Biochemist: How does a small helical binder cover a surface where greasy side chains, including a tryptophan, lie among arginines and lysines?

Structural biologist: It has to bury the nonpolar patches while leaving the charges access to water or a partner. Our target is a transcription regulator PadR N-terminal domain-containing protein from a Candidatus Acetothermia bacterium. Every structure and binding effect we discuss is computed, not measured.

Biochemist: The target sequence is: MAARGMLKFWVLKLLSQGSKTGYELIKEIEREVGWQPSPGSVYPLLQMLGDGGLLAARPVGNKVYWELTLEGQRYLNELWDRRKEWLKELGIKEQAVWKAFDDPNHPMRLLPRMAQLVRQAFSQGKAKEAFRILEEARDRLAKLVEEG

The starting minibinder, 73 residues long, is: MPPSRSARRRLLRLLVYVLMVNDLEEFNAASRRIIRFMRENGYSEDEIDLVAAFLDVLFFEIEDEDDDFFRRR

This is the structural model for those sequences.
């Protein structure tokens, strides 16, 4: 499934801040990553994390609130520590990476999403078509810069 | 000294390689190689930070694919 790793991280991180509905999570993830995840990606992920004991579902009226369990918090902490260690080994400050995502008009908000889509295309056996699309985009941008 | 045309082509090949990596240990090694290469070949901190953001996205995906917790279910 495309972008499951990043969606999983944001679901866990946002729920560490308090319980939320799936709708709230979709909107808040969109704010964080700059593109809206589909409900078809988010809701199965919520169910999978719940089945794995990392989340709990709590019905309130006609809504379902998801909340992070103690095991879910432990999992998030371990994931965050592995990421911090990895960035430290690269000599990259965490804030430098987050700055690329903080500006809604920053051109780098597109590149991480494109990378996720390219990786998904590879996993689906569509690598050649994905590269062709990227080459076309490169050529069109090159013409734009030349005209400009 | 800015990166040469040859250095830019090699960086692209390294970035393409890391997109195909499925193992976390291999990904971490490739990431270190990319960042070291950029530092050694005249890339700016802003350029390195942009590539690091790209690698960070891949880190989450590869970590999830390599995570034994969900593979055992």

That design is the reference until another outranks it. What does Asp64→Val, in the binder's third helix, do?

Structural biologist: Predicted binding is weaker. Aspartate forms salt bridges with the target's Arg4 and Lys8. Valine still touches target Gly5 and Lys8 and adds Leu79, but that apparently cannot repay the lost charge pairing.

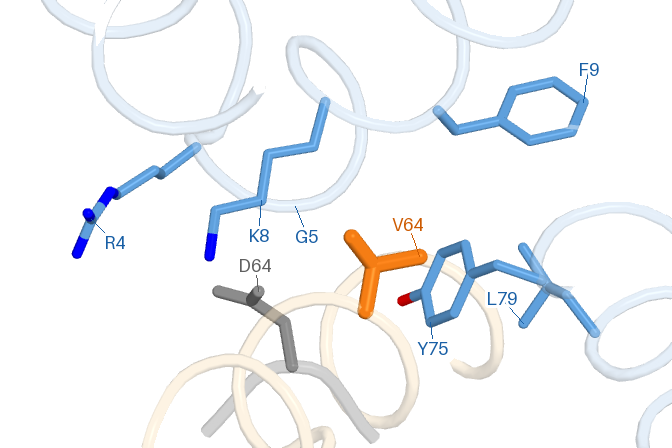
Asp64→Val, with the old side chain gray, the new one orange, and target residues including Arg4, Lys8 and Leu79 blue. These views use one predicted model apiece and draw its polar contacts as dashes; only those that persist from model to model count as bonds in the text.

Biochemist: What about Ile48→Met + Phe60→Asp + Phe70→Tyr?

Structural biologist: It ranks far worse, and no reliable bound arrangement emerges. I suspect position 60, where a charge replaces a ring lying against target Gly5, Met6, Phe9 and Arg83, but this round cannot separate the replacements.

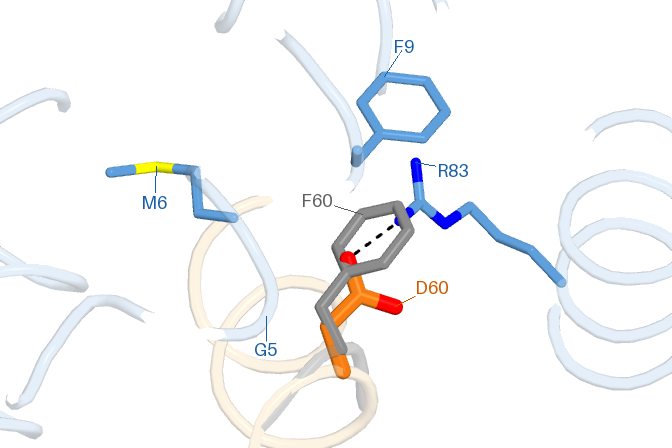
Phe60→Asp beside target Gly5, Met6, Phe9 and Arg83.

Biochemist: And Arg32→Trp + Ala53→Ile + Asp56→Ser?

Structural biologist: Predicted affinity is lower. Isoleucine fits more closely against target Val97, Ala100 and Met108, but binder positions 32 and 56 lose their salt bridges to Glu89 and Arg83. Serine also gives up target Trp86 and Val97, touching Phe101 instead. The losses plausibly outweigh the gains.

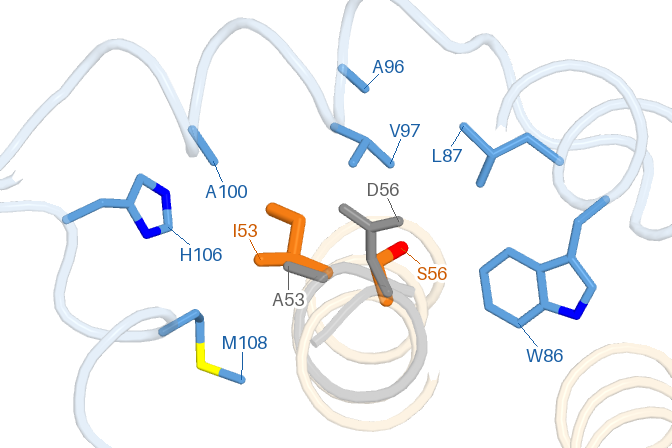
Ala53→Ile + Asp56→Ser near target Trp86, Val97, Ala100 and Met108.

Biochemist: How does Leu50→Phe + Phe54→Leu + Leu58→Ile fare?

Structural biologist: It ranks about the same, so the reference stays. Binder residue 50 adds target Leu111, residue 54 shifts from Ala115 to Leu111 and Pro112, and residue 58 remains peripheral. This face of the third helix seems to tolerate reshuffled hydrophobic groups.

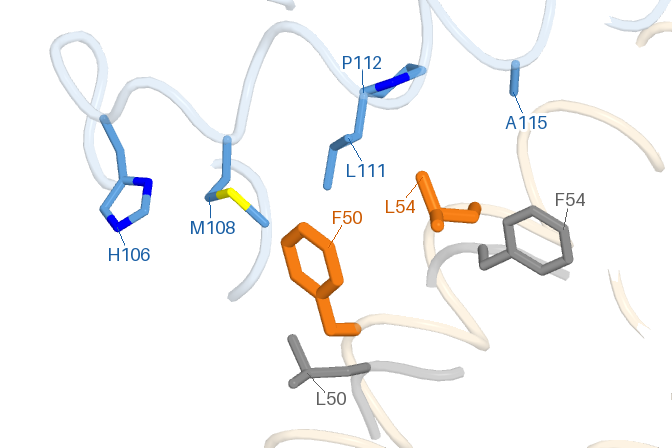
Leu50→Phe + Phe54→Leu with target Met108, Leu111, Pro112 and Ala115.

Biochemist: What comes of Phe59→Tyr + Glu61→Met + Glu63→Lys?

Structural biologist: Predicted binding is far weaker, with the binder's placement uncertain. In the reference, binder Glu61 hydrogen-bonds to the target backbone at Arg4, Gly5 and Met6, and binder Glu63 pairs with Lys8 and Arg82. Removing one negative charge and reversing another probably suits this basic region poorly, though no replacement is isolated.

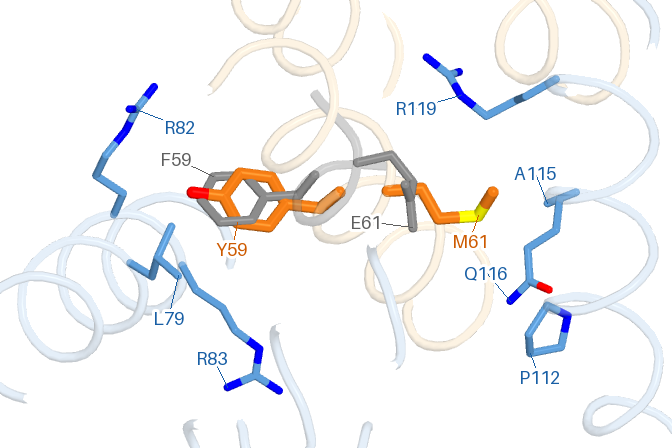
Phe59→Tyr + Glu61→Met with target residues including Arg82, Arg83 and Gln116.

Biochemist: And Ala52→Trp alone?

Structural biologist: It is predicted to destabilize the complex greatly, leaving no trustworthy structure. The alanine's methyl group, on the third helix, rests against target Ile92. An indole ring probably has no room there.

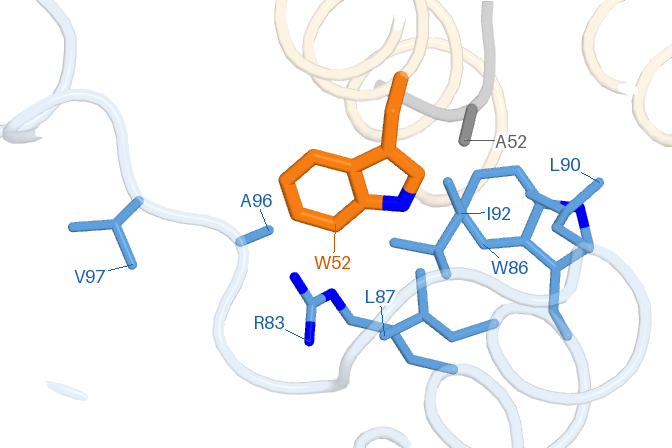
Ala52→Trp among target Trp86, Leu90, Ile92 and Val97.

Biochemist: What happens with Arg39→Asn + Ile48→Leu + Asp64→Glu?

Structural biologist: The design ranks far worse and cannot be placed with confidence. Binder Arg39, in the second helix, hydrogen-bonds to the target backbone at Leu90 and Gly91, which asparagine may be too short to reach. Glutamate keeps the charge at 64 but changes its reach, while residue 48 only grazes target Ile92 to begin with. The cause remains unresolved.

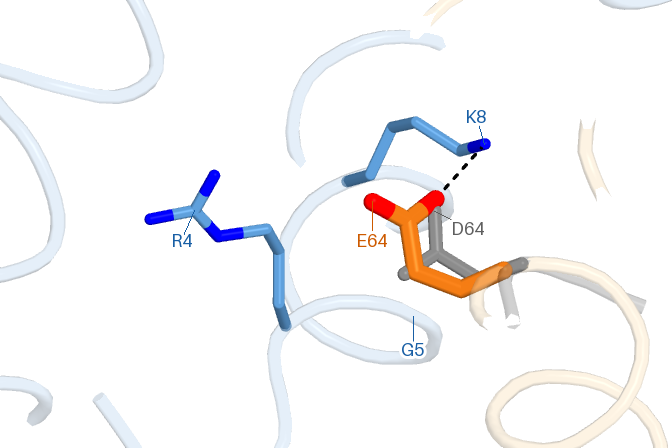
Asp64→Glu beside target Arg4, Gly5 and Lys8.

Biochemist: What does Asp56→Asn do?

Structural biologist: Predicted affinity is higher, and this becomes the reference. The salt bridge to target Arg83 turns into a hydrogen bond, while packing against Trp86 and Val97 persists. A neutral amide may be cheaper to bury among those nonpolar neighbours. Binder Phe60 also gains target Trp98, although the first helix loses some contacts.

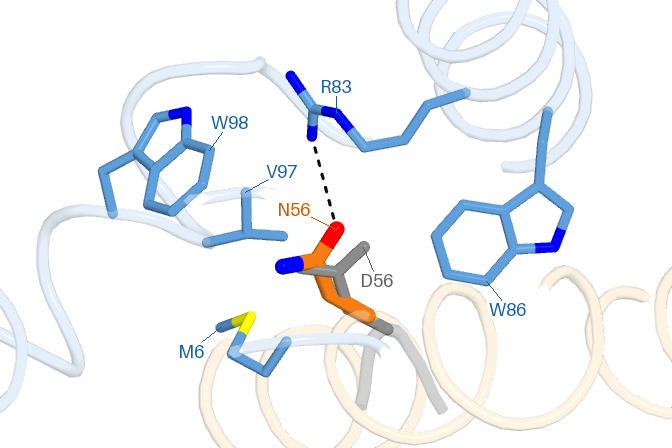
Asp56→Asn with target Arg83, Trp86, Val97 and Trp98.

Biochemist: On that background, what about Glu61→Ile?

Structural biologist: It ranks worse. The hydrogen bonds to the target backbone at Arg4, Gly5 and Met6 disappear, and isoleucine merely brushes the target helix carrying Ala115 and Gln116.

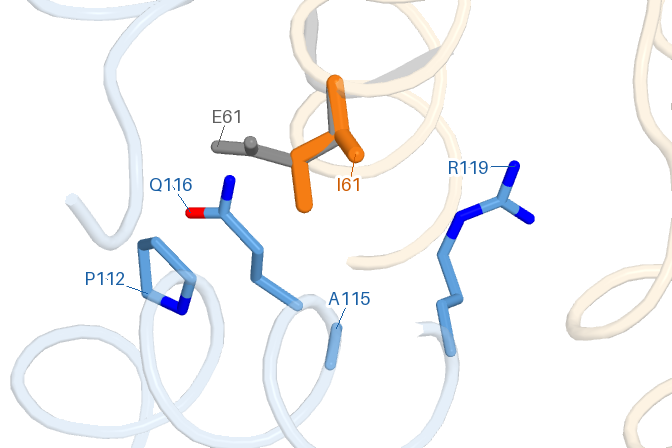
Glu61→Ile near target Ala115 and Gln116, with the old binder laid onto the new pose.

Biochemist: And Glu61→Leu?

Structural biologist: Predicted binding is weaker here too. Leucine does pack against target Ala115, but its side chain cannot accept hydrogen bonds either. Both rounds suggest that the carboxylate's hold on the backbone is worth more than nonpolar contact.

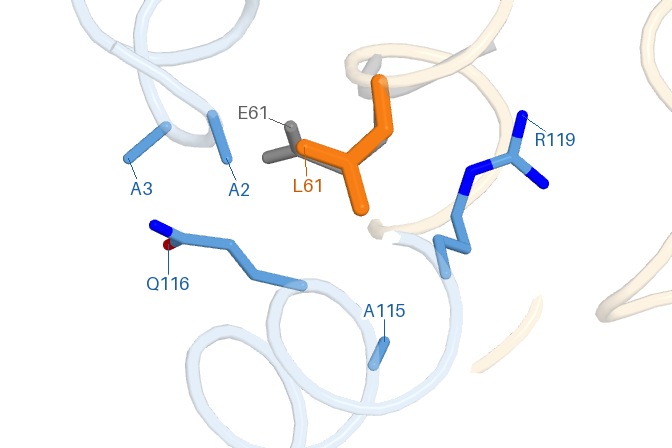
Glu61→Leu near target Ala3, Ala115 and Gln116, with the old binder overlaid on the new pose.

Biochemist: How does Leu55→Val, in the third helix, compare?

Structural biologist: Predicted affinity is far lower. Both side chains touch target Trp86, but binder Phe60 loses target Gly5 and Trp98. Valine is shorter and less suited to a helix, which may matter; the contacts alone don't explain so large a drop.

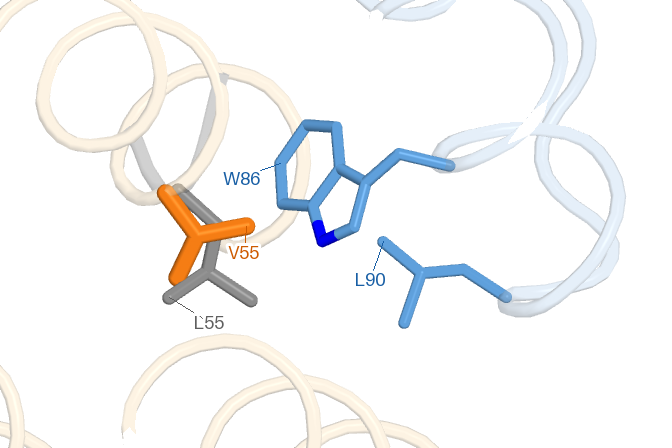
Leu55→Val by target Trp86 and Leu90, with the old binder superimposed on the new pose.

Biochemist: And Phe27→Met, in the second helix?

Structural biologist: That is predicted to destabilize the complex. Methionine keeps the contact with target Trp86, so the reason isn't obvious. Perhaps a rigid aromatic ring matches the indole better than a flexible chain does.

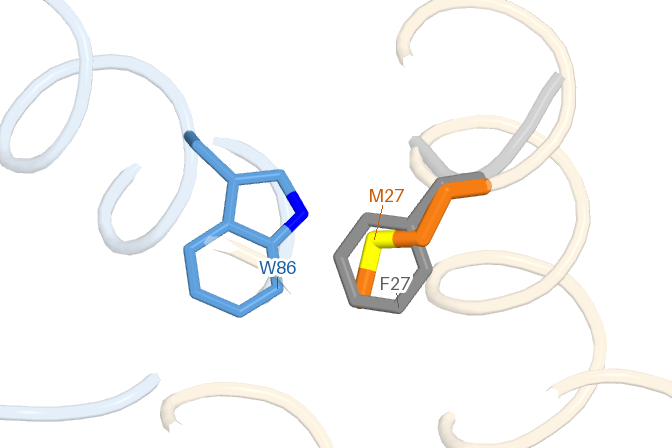
Phe27→Met beside target Trp86, with the old binder laid onto the new pose.

Biochemist: What about Phe59→Val?

Structural biologist: It ranks worse. Phenylalanine spans target Arg82, Arg83 and Trp86, whereas valine reaches only Trp86. Binder Asn28 and Ser31 lose packing too, and gains elsewhere apparently don't compensate.

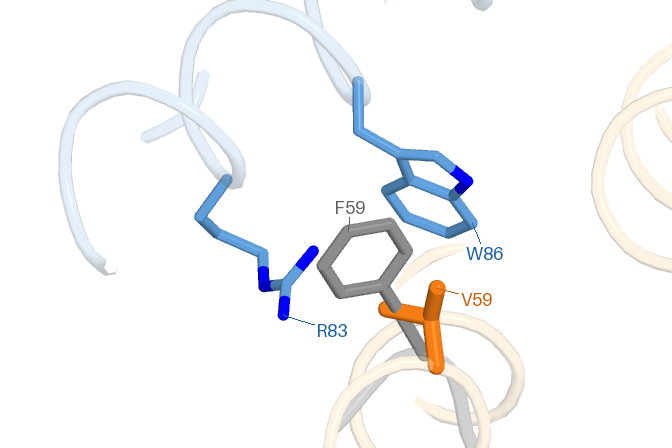
Phe59→Val near target Arg83 and Trp86, with the old binder overlaid on the new pose.

Biochemist: And Phe59→Trp?

Structural biologist: Predicted binding is stronger, so Trp59 joins Asn56 in the reference. The larger ring keeps phenylalanine's partners and adds target Leu79, while binder Leu19 regains a backbone hydrogen bond to Arg119. Taken with the valine result, this suggests that a broad, flat surface suits the target's arginine side chains and their nonpolar neighbours.

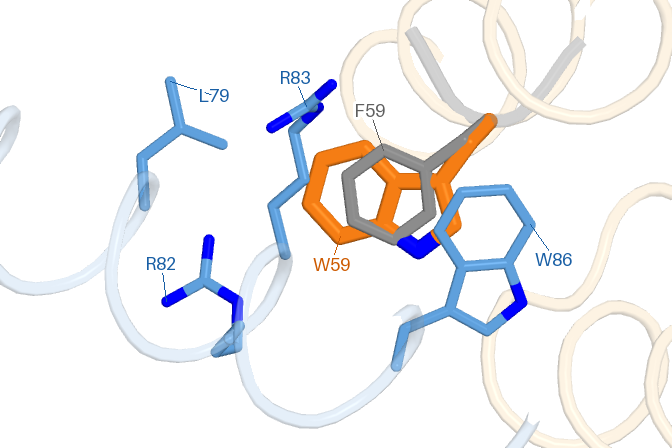
Phe59→Trp among target Leu79, Arg82, Arg83 and Trp86, with the old binder superimposed on the new pose.

Biochemist: What does Leu19→Ala do in the first helix?

Structural biologist: Predicted affinity is essentially unchanged, and leucine stays. Alanine loses packing against target Ala115 and Val118 but keeps the backbone hydrogen bond to Arg119. New salt bridges from binder Asp46 and Asp49 to target Lys99 may offset the loss.

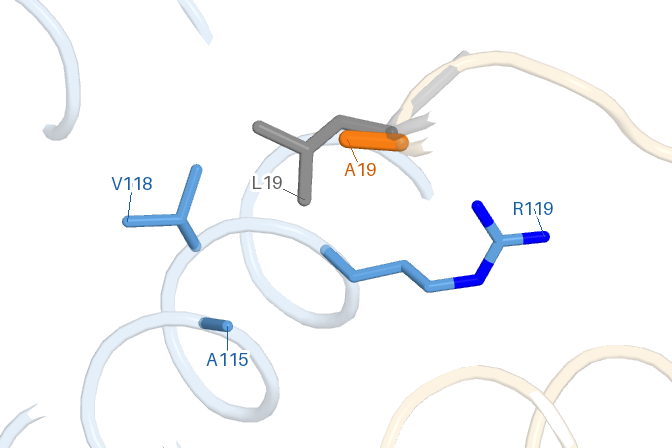
Leu19→Ala with target Ala115, Val118 and Arg119.

Biochemist: And Phe69→Lys, in the binder's tail?

Structural biologist: It ranks about level and isn't kept. The ring lies against target Gly52, Leu54 and Tyr75, whereas lysine finds no lasting partner. Binder Phe70 loses some packing as well, so these loop contacts seem to contribute little.

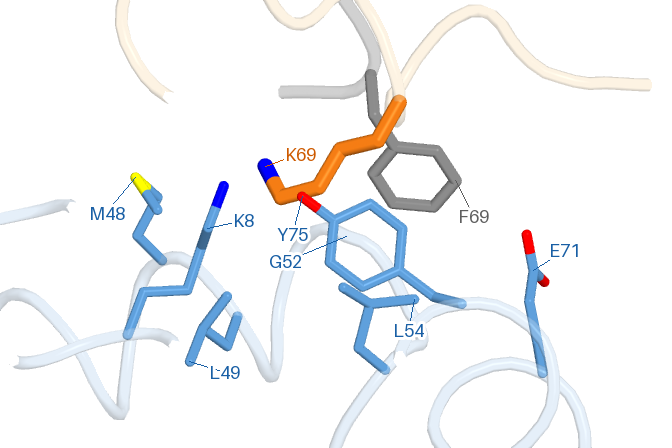
Phe69→Lys near target Gly52, Leu54 and Tyr75.

Biochemist: How about Leu14→Met + Ala53→Ile + Ile62→Val?

Structural biologist: The set is predicted to stabilize the complex, and all three enter the reference. Binder residue 14 has no persistent target contact either way, and 62 still only grazes target Arg119. Residue 53 keeps target Val97 but loses Met108, while binder Asp49 gains a salt bridge to Lys99. These contacts don't clearly explain the gain, and Ala53→Ile also appears in an earlier, worse-ranking combination, so no single replacement earns the credit.

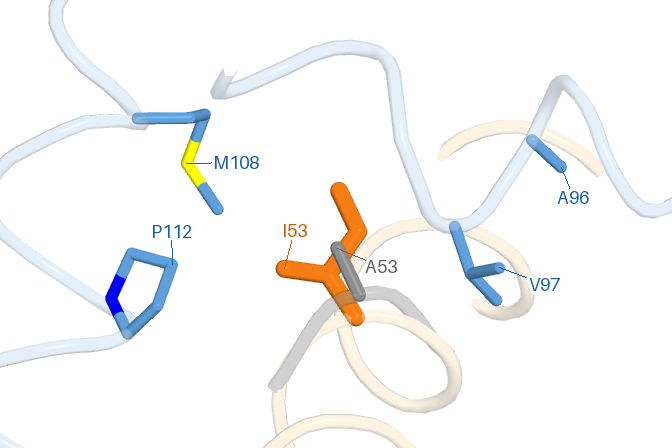
Ala53→Ile among target Ala96, Val97, Met108 and Pro112.

Biochemist: What does Arg32→Lys do?

Structural biologist: Predicted binding is about the same, and arginine stays. Lysine still lies against target Leu90 but loses the salt bridge to Glu89, suggesting that this pair adds little.

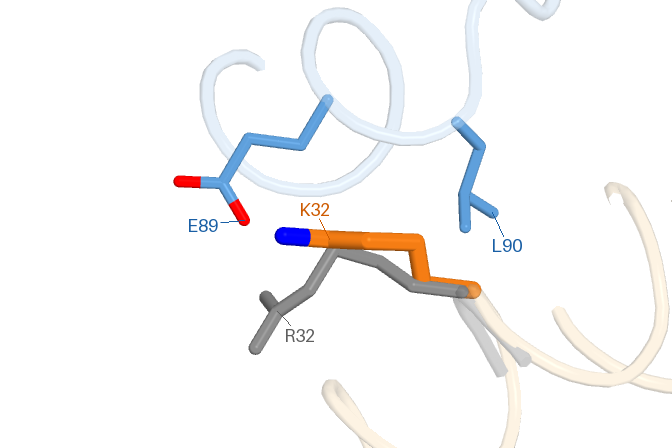
Arg32→Lys beside target Glu89 and Leu90.

Biochemist: Which design ranks best overall?

Structural biologist: The one carrying Leu14→Met + Ala53→Ile + Asp56→Asn + Phe59→Trp + Ile62→Val. It ranks far better than the start, and its interface is predicted with confidence.

Its sequence is: MPPSRSARRRLLRMLVYVLMVNDLEEFNAASRRIIRFMRENGYSEDEIDLVAIFLNVLWFEVEDEDDDFFRRR

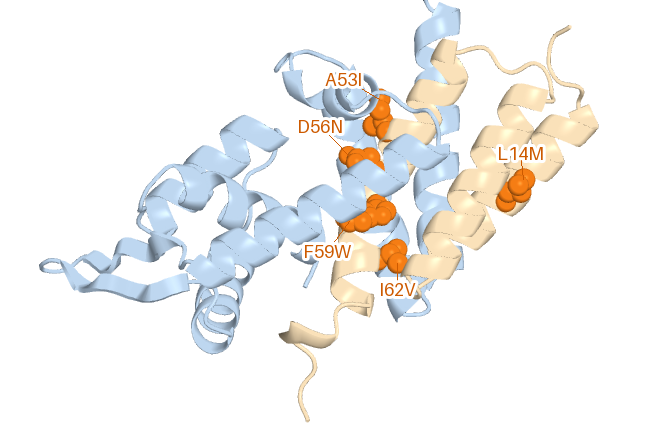
The whole final complex, with the target pale blue, the binder pale orange, and side chains that differ from the start as orange spheres.

Biochemist: So what does this target want from a binder?

Structural biologist: The predictions favor an interface carried by the binder's third helix, with help from the second. Around target Arg83 and Trp86, they prefer binder Phe27 and Leu55, a neutral hydrogen-bonding amide at 56 and a large aromatic at 59. Near the target's basic N-terminal region, they favor Glu61 for backbone hydrogen bonds and Asp64 for salt bridges. Binder Arg39, Phe60 and Glu63 also look worth keeping, as does the set of Met14, Ile53 and Val62, though that evidence comes only from combined replacements.

They disfavor a bulky ring at binder position 52, shortening 55 or 59 to valine, and trading the acids at 61 or 64 for hydrophobic groups. Positions 19, 32 and 69, and the nonpolar group at 50, 54 and 58, appear more forgiving.